# A nanobody meets an SCP2 domain

The target is an SCP2 domain-containing protein from Chloroflexota: MPLTIAELMSKMPGAFLPEKATGVDAVVHFKFTGTEPGEWNATIREGKCEVAQGIPRKEPNMTLTADSADYIKIFTGELDGMKAFMEGKIKLGGDLNLAMKLMQMFKIR

The binder is a nanobody of 115 residues that starts as: QLQLVESGGGLVQAGGSMRLSCAASRNDEEMLIGWHRQAPGKQRELVAKIFQDYPLYADSVKGRFTISRDNTKNTVYLQMNSLKVEDTAVYYCAARVIKNGQTYWGQGTQVTVSS

Structure prediction before any mutation:
């Protein structure tokens, strides 16, 4: 069965690599389009990653916008994240250095 | 205002090599910079682009062309090897500034590959 966005987002804290996030204190806003539209947020602080549905409570440090199916493919490793960005399949806003580090903070499933 | 200046075009025999340069008037670490080309009677097409150190190539040039960046000079290079007559086109440097989504184009440089 293919992953849903809700399943993927629930797995993100378990895929989190604290050693890649030393000193990171950030809020990430996810905006999904396509077949599973919705907004989600992640908070990365003190070596922990927490994910919740909805618009972040605090102003986000970065925003990621993508078709839900494309994002699932990135998480599973079917689609390379940097290639997807360069092809326009994901759109990044805000702190681009954080966005590049984010790609390294999670295990590919 | 961002300015892009291409150089390095000209005439070359098939099988030969040529390097194009694109100098940006500002730091390009927040830009997606690349090359497009337009042959007579054809639509402009992507050739290659680079973000930081990550390149992307059109299938038609993979293995023959290499894009690279020199951050100390704000310059992007396109090394074109094993050139074919079909590579004849005006080559345009293009940069997309990520913050505002604006795309800037150079004036173009002619590359002519003779048989």

The starting binder sits on a mostly hydrophobic, helical patch of the target. In CDR1, Leu32 rests against target Met86. In CDR2, Lys49 touches Met86 and hydrogen-bonds to its backbone, Phe51 covers target Phe85, Met86 and Met100, Tyr54 meets target Met82, and Leu56 lies against target Lys83 and Met86. In CDR3, Ile98 contacts target Leu96.

All structures and binding outcomes here are computed, and none is measured in an assay. Numbering is sequential along each chain and follows no antibody scheme. Each step alters the parent sequence, meaning the best binder so far.

## CDR2 and its neighbours

What do p.Gln52Leu and p.Leu56Tyr do? Predicted binding is reduced, and both are dropped. Gln52 only grazes target Met100, whereas Leu56 sits against target Lys83 and Met86, where a tyrosine ring may be too bulky. The variant has no reliable pose to check this against.

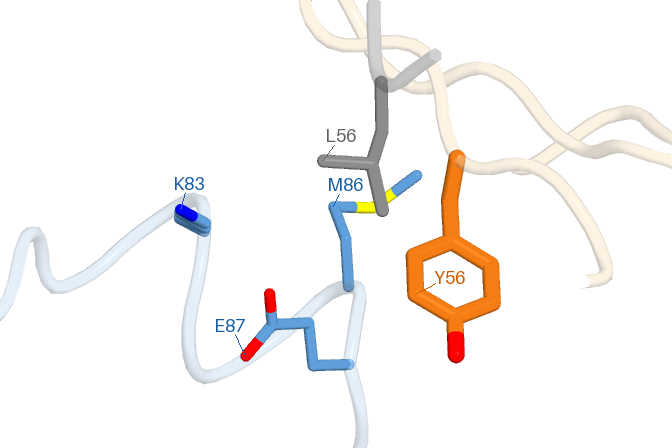
Binder p.Leu56Tyr, with the old side chain gray, the new one orange, and target Lys83, Met86 and Glu87 blue. Each close-up shows one of several predicted models, with close polar atoms joined by dashes; the description keeps to bonds found in a majority of the models.

How about p.Gln52Arg with p.Ile98Val? This variant is predicted to bind far more tightly and becomes the parent sequence. The long, polar Arg52 hydrogen-bonds to target Asn97. The smaller Val98 keeps target Leu96 and adds Phe85, which binder Leu32 now reaches too. The new bond, closer seating or both could explain the gain.

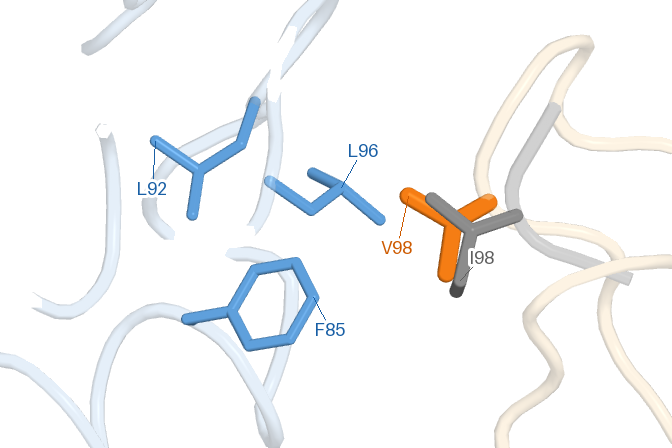
Binder p.Ile98Val beside target Phe85, Leu92 and Leu96.

What follows from p.Arg52Thr and p.Val98Thr? Predicted affinity decreases sharply. Thr52 loses the bond to target Asn97 and only brushes Met82. In a shifted pose, Thr98 hydrogen-bonds to target Asn97 and the Leu96 backbone, but binder Glu30 leaves Leu96 and binder Leu56 leaves Lys83. The new bonds apparently do not repay those losses.

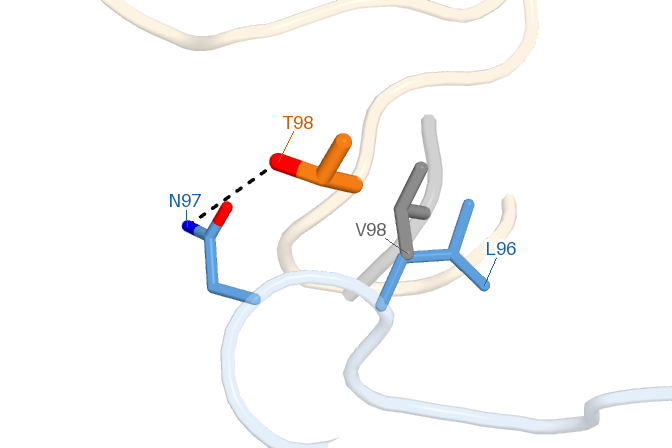
Binder p.Val98Thr with target Leu96 and Asn97.

## The edges of CDR1 and CDR2

How do p.Glu30Ile and p.Leu56Trp fare? The pair greatly underperforms in silico. In the parent sequence, Glu30 leans on target Leu96, and Leu56 on target Lys83 and Met86. No dependable pose emerges, as with the earlier tyrosine at 56, suggesting limited room there for a ring.

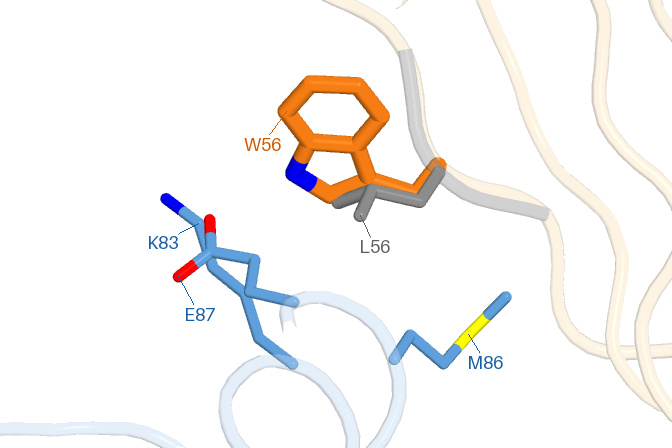
Binder p.Leu56Trp near target Lys83, Met86 and Glu87.

And p.Glu30Arg with p.Arg52Gly? Predicted binding is much reduced, and the binder cannot be placed with confidence. Glycine has no side chain to reach target Asn97, while Arg30 reverses the charge beside target Leu96. Either could be costly.

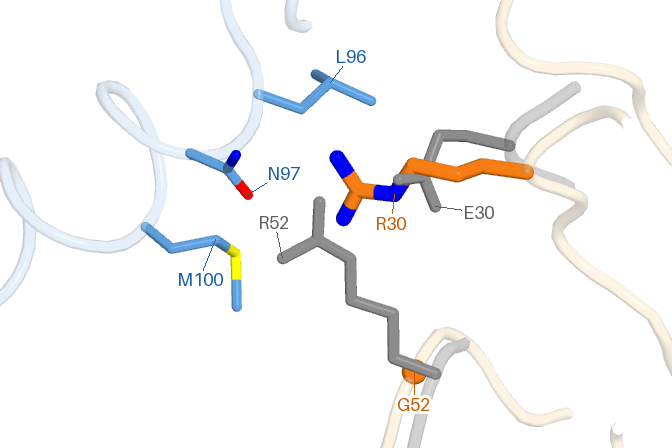
Binder p.Arg52Gly and p.Glu30Arg with target Leu96, Asn97 and Met100.

What happens with p.Ile50Leu and p.Arg52Tyr? The variant is predicted to bind far more weakly. Ile50 hardly touches target Met86, so losing the arginine's bond to target Asn97 seems the likelier cause, although the new contacts remain uncertain.

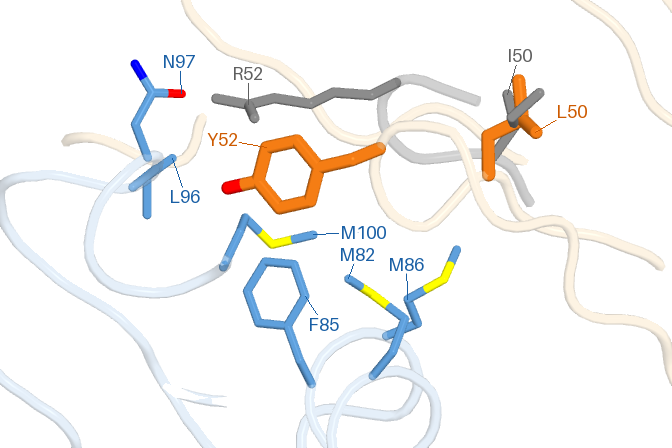
Binder p.Arg52Tyr and p.Ile50Leu with target residues including Met86, Asn97 and Met100.

Where do p.Lys49Asp and p.Arg52Trp lead? Predicted affinity decreases steeply. The hydrogen bonds to target Met86 and Asn97 disappear, and the binder adopts a different pose. Asp49 forms a salt bridge with target Arg109, while Trp52 lies against target Lys11, Ala15 and Phe75. These contacts are chemically plausible but seem a poor replacement for the original patch.

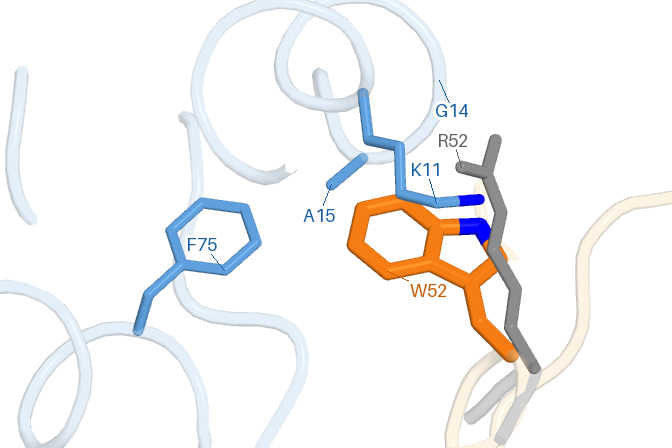
Binder p.Arg52Trp with target Lys11, Gly14, Ala15 and Phe75.

## The aromatic residues of CDR2

What comes of p.Glu30Met and p.Phe51Gln? Predicted binding is greatly reduced, with no trustworthy pose. Besides altering the contact with target Leu96, this step removes the ring spanning target Phe85, Met86 and Met100. A polar amide probably suits that greasy surface poorly.

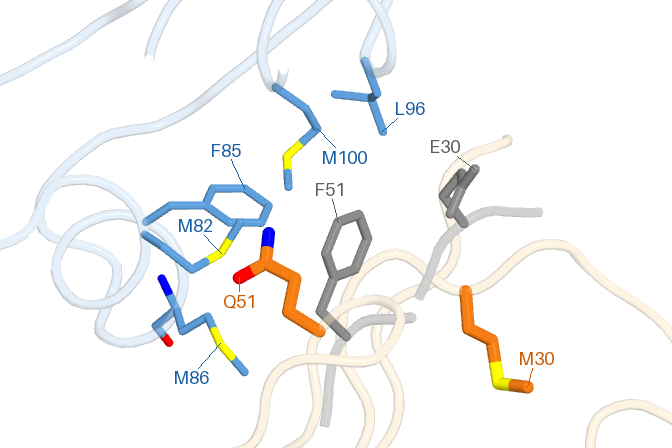
Binder p.Phe51Gln and p.Glu30Met with target Met82, Phe85, Met86, Leu96 and Met100.

How does p.Arg52Tyr behave alongside p.Tyr54Glu? The combination underperforms by a wide margin in silico. Its placement is unresolved, but it gives up the arginine that bonds to target Asn97 and puts a charge where a ring meets hydrophobic target Met82. Both changes plausibly hurt.

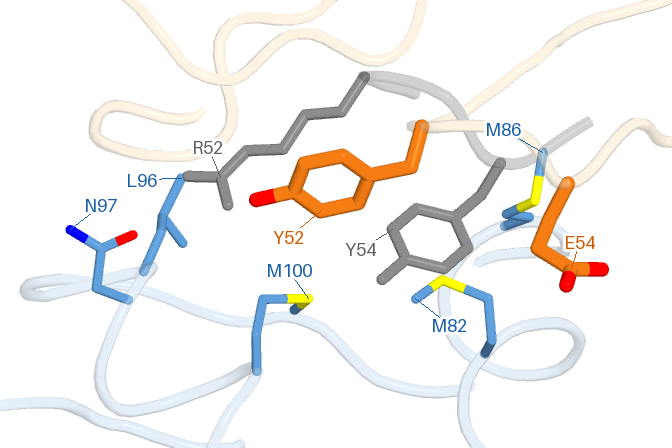
Binder p.Tyr54Glu and p.Arg52Tyr with target residues including Met82 and Asn97.

## Around binder positions 30, 50 and 96

What is the effect of p.Glu30Lys and p.Arg96Trp? This design is predicted to bind much more weakly. Binder Arg96, in CDR3, only skims target Phe85, Met86 and Gly88. Tryptophan might crowd that spot, or lysine might fit badly beside target Leu96, but no reliable pose distinguishes the two.

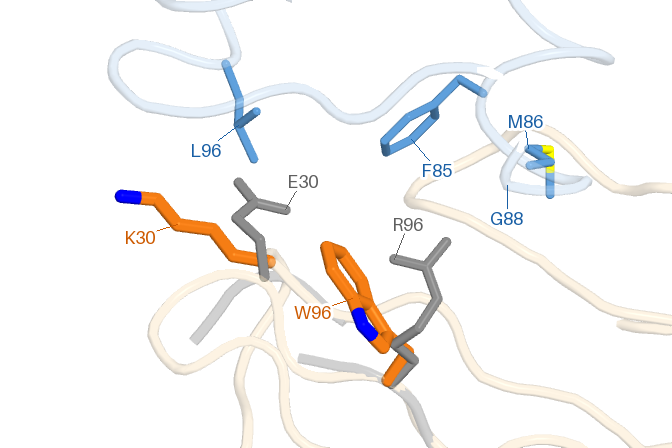
Binder p.Arg96Trp and p.Glu30Lys with target Phe85, Met86, Gly88 and Leu96.

What about p.Ile50Pro with p.Arg96Leu? Predicted affinity decreases greatly, and no convincing pose forms. Both original residues touch the target only lightly, so contacts explain little. Proline lacks a backbone NH and may distort the strand leading into the CDR2 loop.

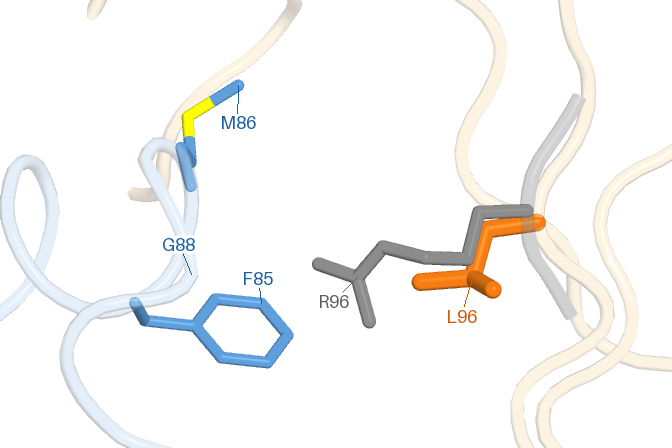
Binder p.Arg96Leu beside target Phe85, Met86 and Gly88.

And if p.Ile50Pro comes with p.Glu30Asp? Predicted binding is again far reduced, with the placement uncertain. The shorter aspartate may fall short of target Leu96. Proline is common to both steps, which makes it suspect, though it is never tested alone.

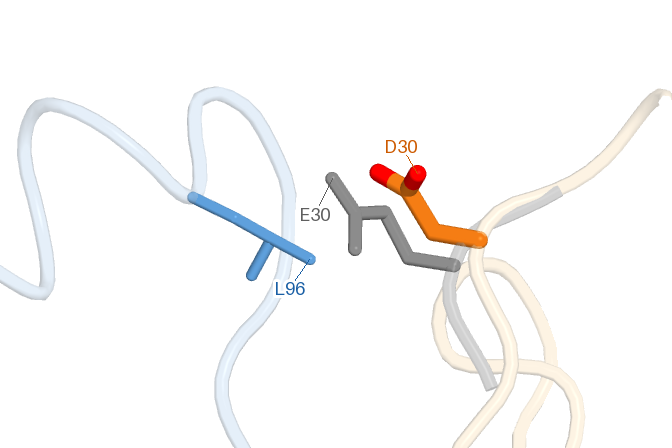
Binder p.Glu30Asp next to target Leu96.

## Over target Met82, Phe85 and Met86

What do p.Tyr54Trp and p.Pro55Val bring? They heavily underperform the parent sequence in silico. Trp54 extends from target Met82 to Lys83 and Met86, while position 55 still just grazes Met86. The pose shifts, and despite gains elsewhere, binder Glu30, Leu32 and Phe51 lose target Leu96, Met86 and Phe85, respectively. The larger ring may gain its contacts at the expense of the central ones.

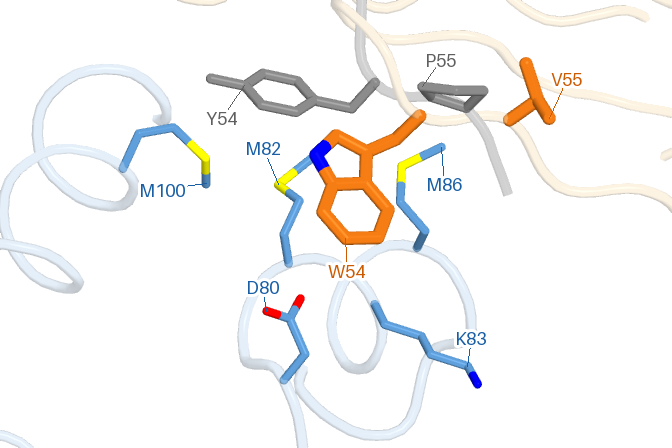
Binder p.Tyr54Trp and p.Pro55Val with target Asp80, Met82, Lys83, Met86 and Met100.

How do p.Tyr54Met and p.Val98Ile compare? Predicted affinity decreases. Met54 still meets target Met82, and Ile98 keeps target Phe85 and Leu96, but binder Leu32 loses Phe85. That contact arrives and departs with Val98, hinting that the smaller side chain lets CDR1 settle closer.

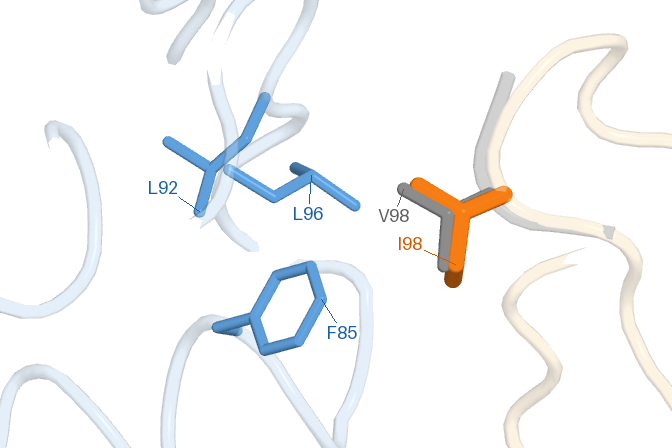
Binder p.Val98Ile beside target Phe85, Leu92 and Leu96.

What results from p.Leu32Ile and p.Phe51Ala? The variant is predicted to bind far more weakly and has no dependable pose. Both original residues cover target Phe85 and Met86. Alanine probably leaves a hollow where the ring sits, and isoleucine's different branching may contribute.

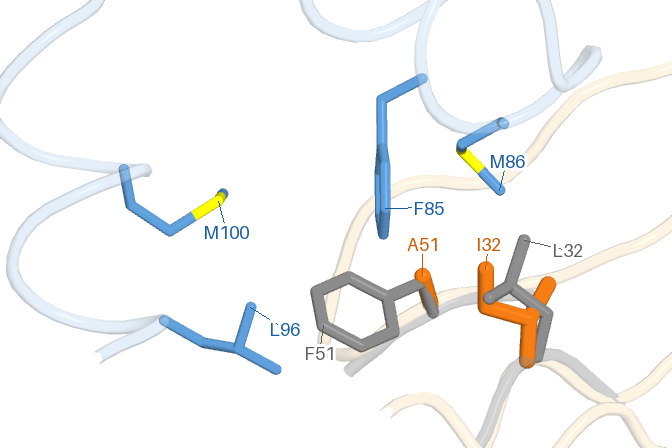
Binder p.Phe51Ala and p.Leu32Ile with target Phe85, Met86, Leu96 and Met100.

## CDR3 and the target strand

How do p.Leu32Val and p.Gly101Glu play out? Predicted binding is improved, and this becomes the parent sequence. Val32 keeps target Phe85 and Met86 with less bulk. Whereas Gly101 has no steady contact, Glu101 lies against Lys91 on a target strand. Their opposite charges may help, though no salt bridge is modelled and neither substitution is tested alone.

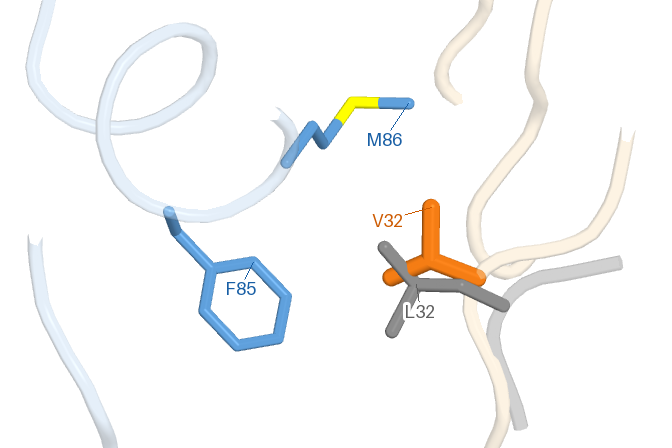
Binder p.Leu32Val against target Phe85 and Met86.

What changes with p.Pro55Thr and p.Arg96Tyr? Predicted binding is reduced. Position 55 stays marginal, but in the current parent sequence Arg96 hydrogen-bonds to the backbone of target Phe85 and Met86. Tyr96 instead touches target Lys91 and bonds to the Leu92 backbone. Binder Phe51 and Tyr54 gain contacts, while Leu56 loses target Lys83. The arginine's bonds may be worth more than their replacements.

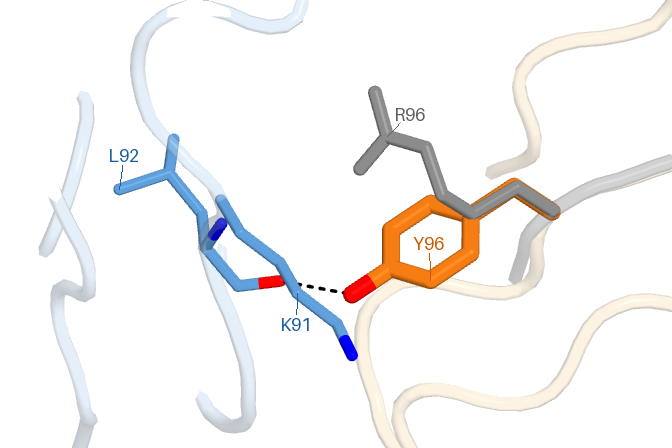
Binder p.Arg96Tyr with target Lys91 and Leu92.

## The whole interface

The best design carries p.Leu32Val, p.Gln52Arg, p.Ile98Val and p.Gly101Glu. It is predicted to bind far more tightly than the starting nanobody, through a confidently modelled interface.

Its sequence is: QLQLVESGGGLVQAGGSMRLSCAASRNDEEMVIGWHRQAPGKQRELVAKIFRDYPLYADSVKGRFTISRDNTKNTVYLQMNSLKVEDTAVYYCAARVVKNEQTYWGQGTQVTVSS

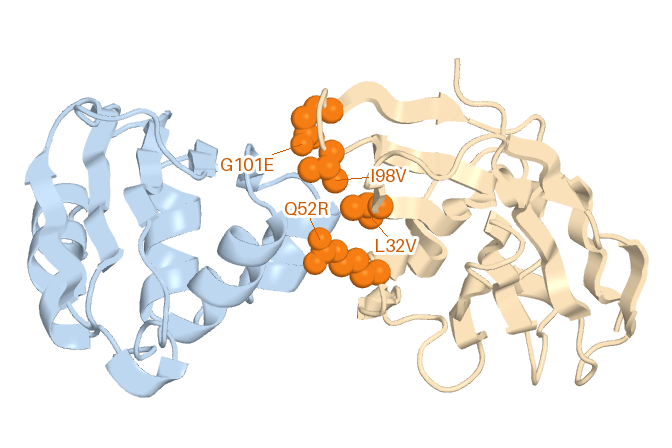
The final complex, with the target pale blue, the binder pale orange and side chains that differ from the start as orange spheres.

The predictions favor a closely fitted hydrophobic centre. On the binder, that means an aromatic Phe51 over target Phe85, Met86 and Met100, compact valines at 32 and 98 beside Phe85, Tyr54 on target Met82, and aliphatic Leu56 against target Lys83 and Met86.

Around that centre they favor long, charged side chains. Binder Lys49 and Arg96 donate hydrogen bonds to the target backbone, Arg52 bonds to target Asn97, and Glu30 and Glu101 rest against target Leu96 and Lys91, respectively.

The predictions argue against rings at 56, tryptophan at 54, small or polar residues at 51, proline at 50, and replacing Glu30, Lys49, Arg52 or Arg96. Because every step changes a pair of residues, each of these preferences remains an inference.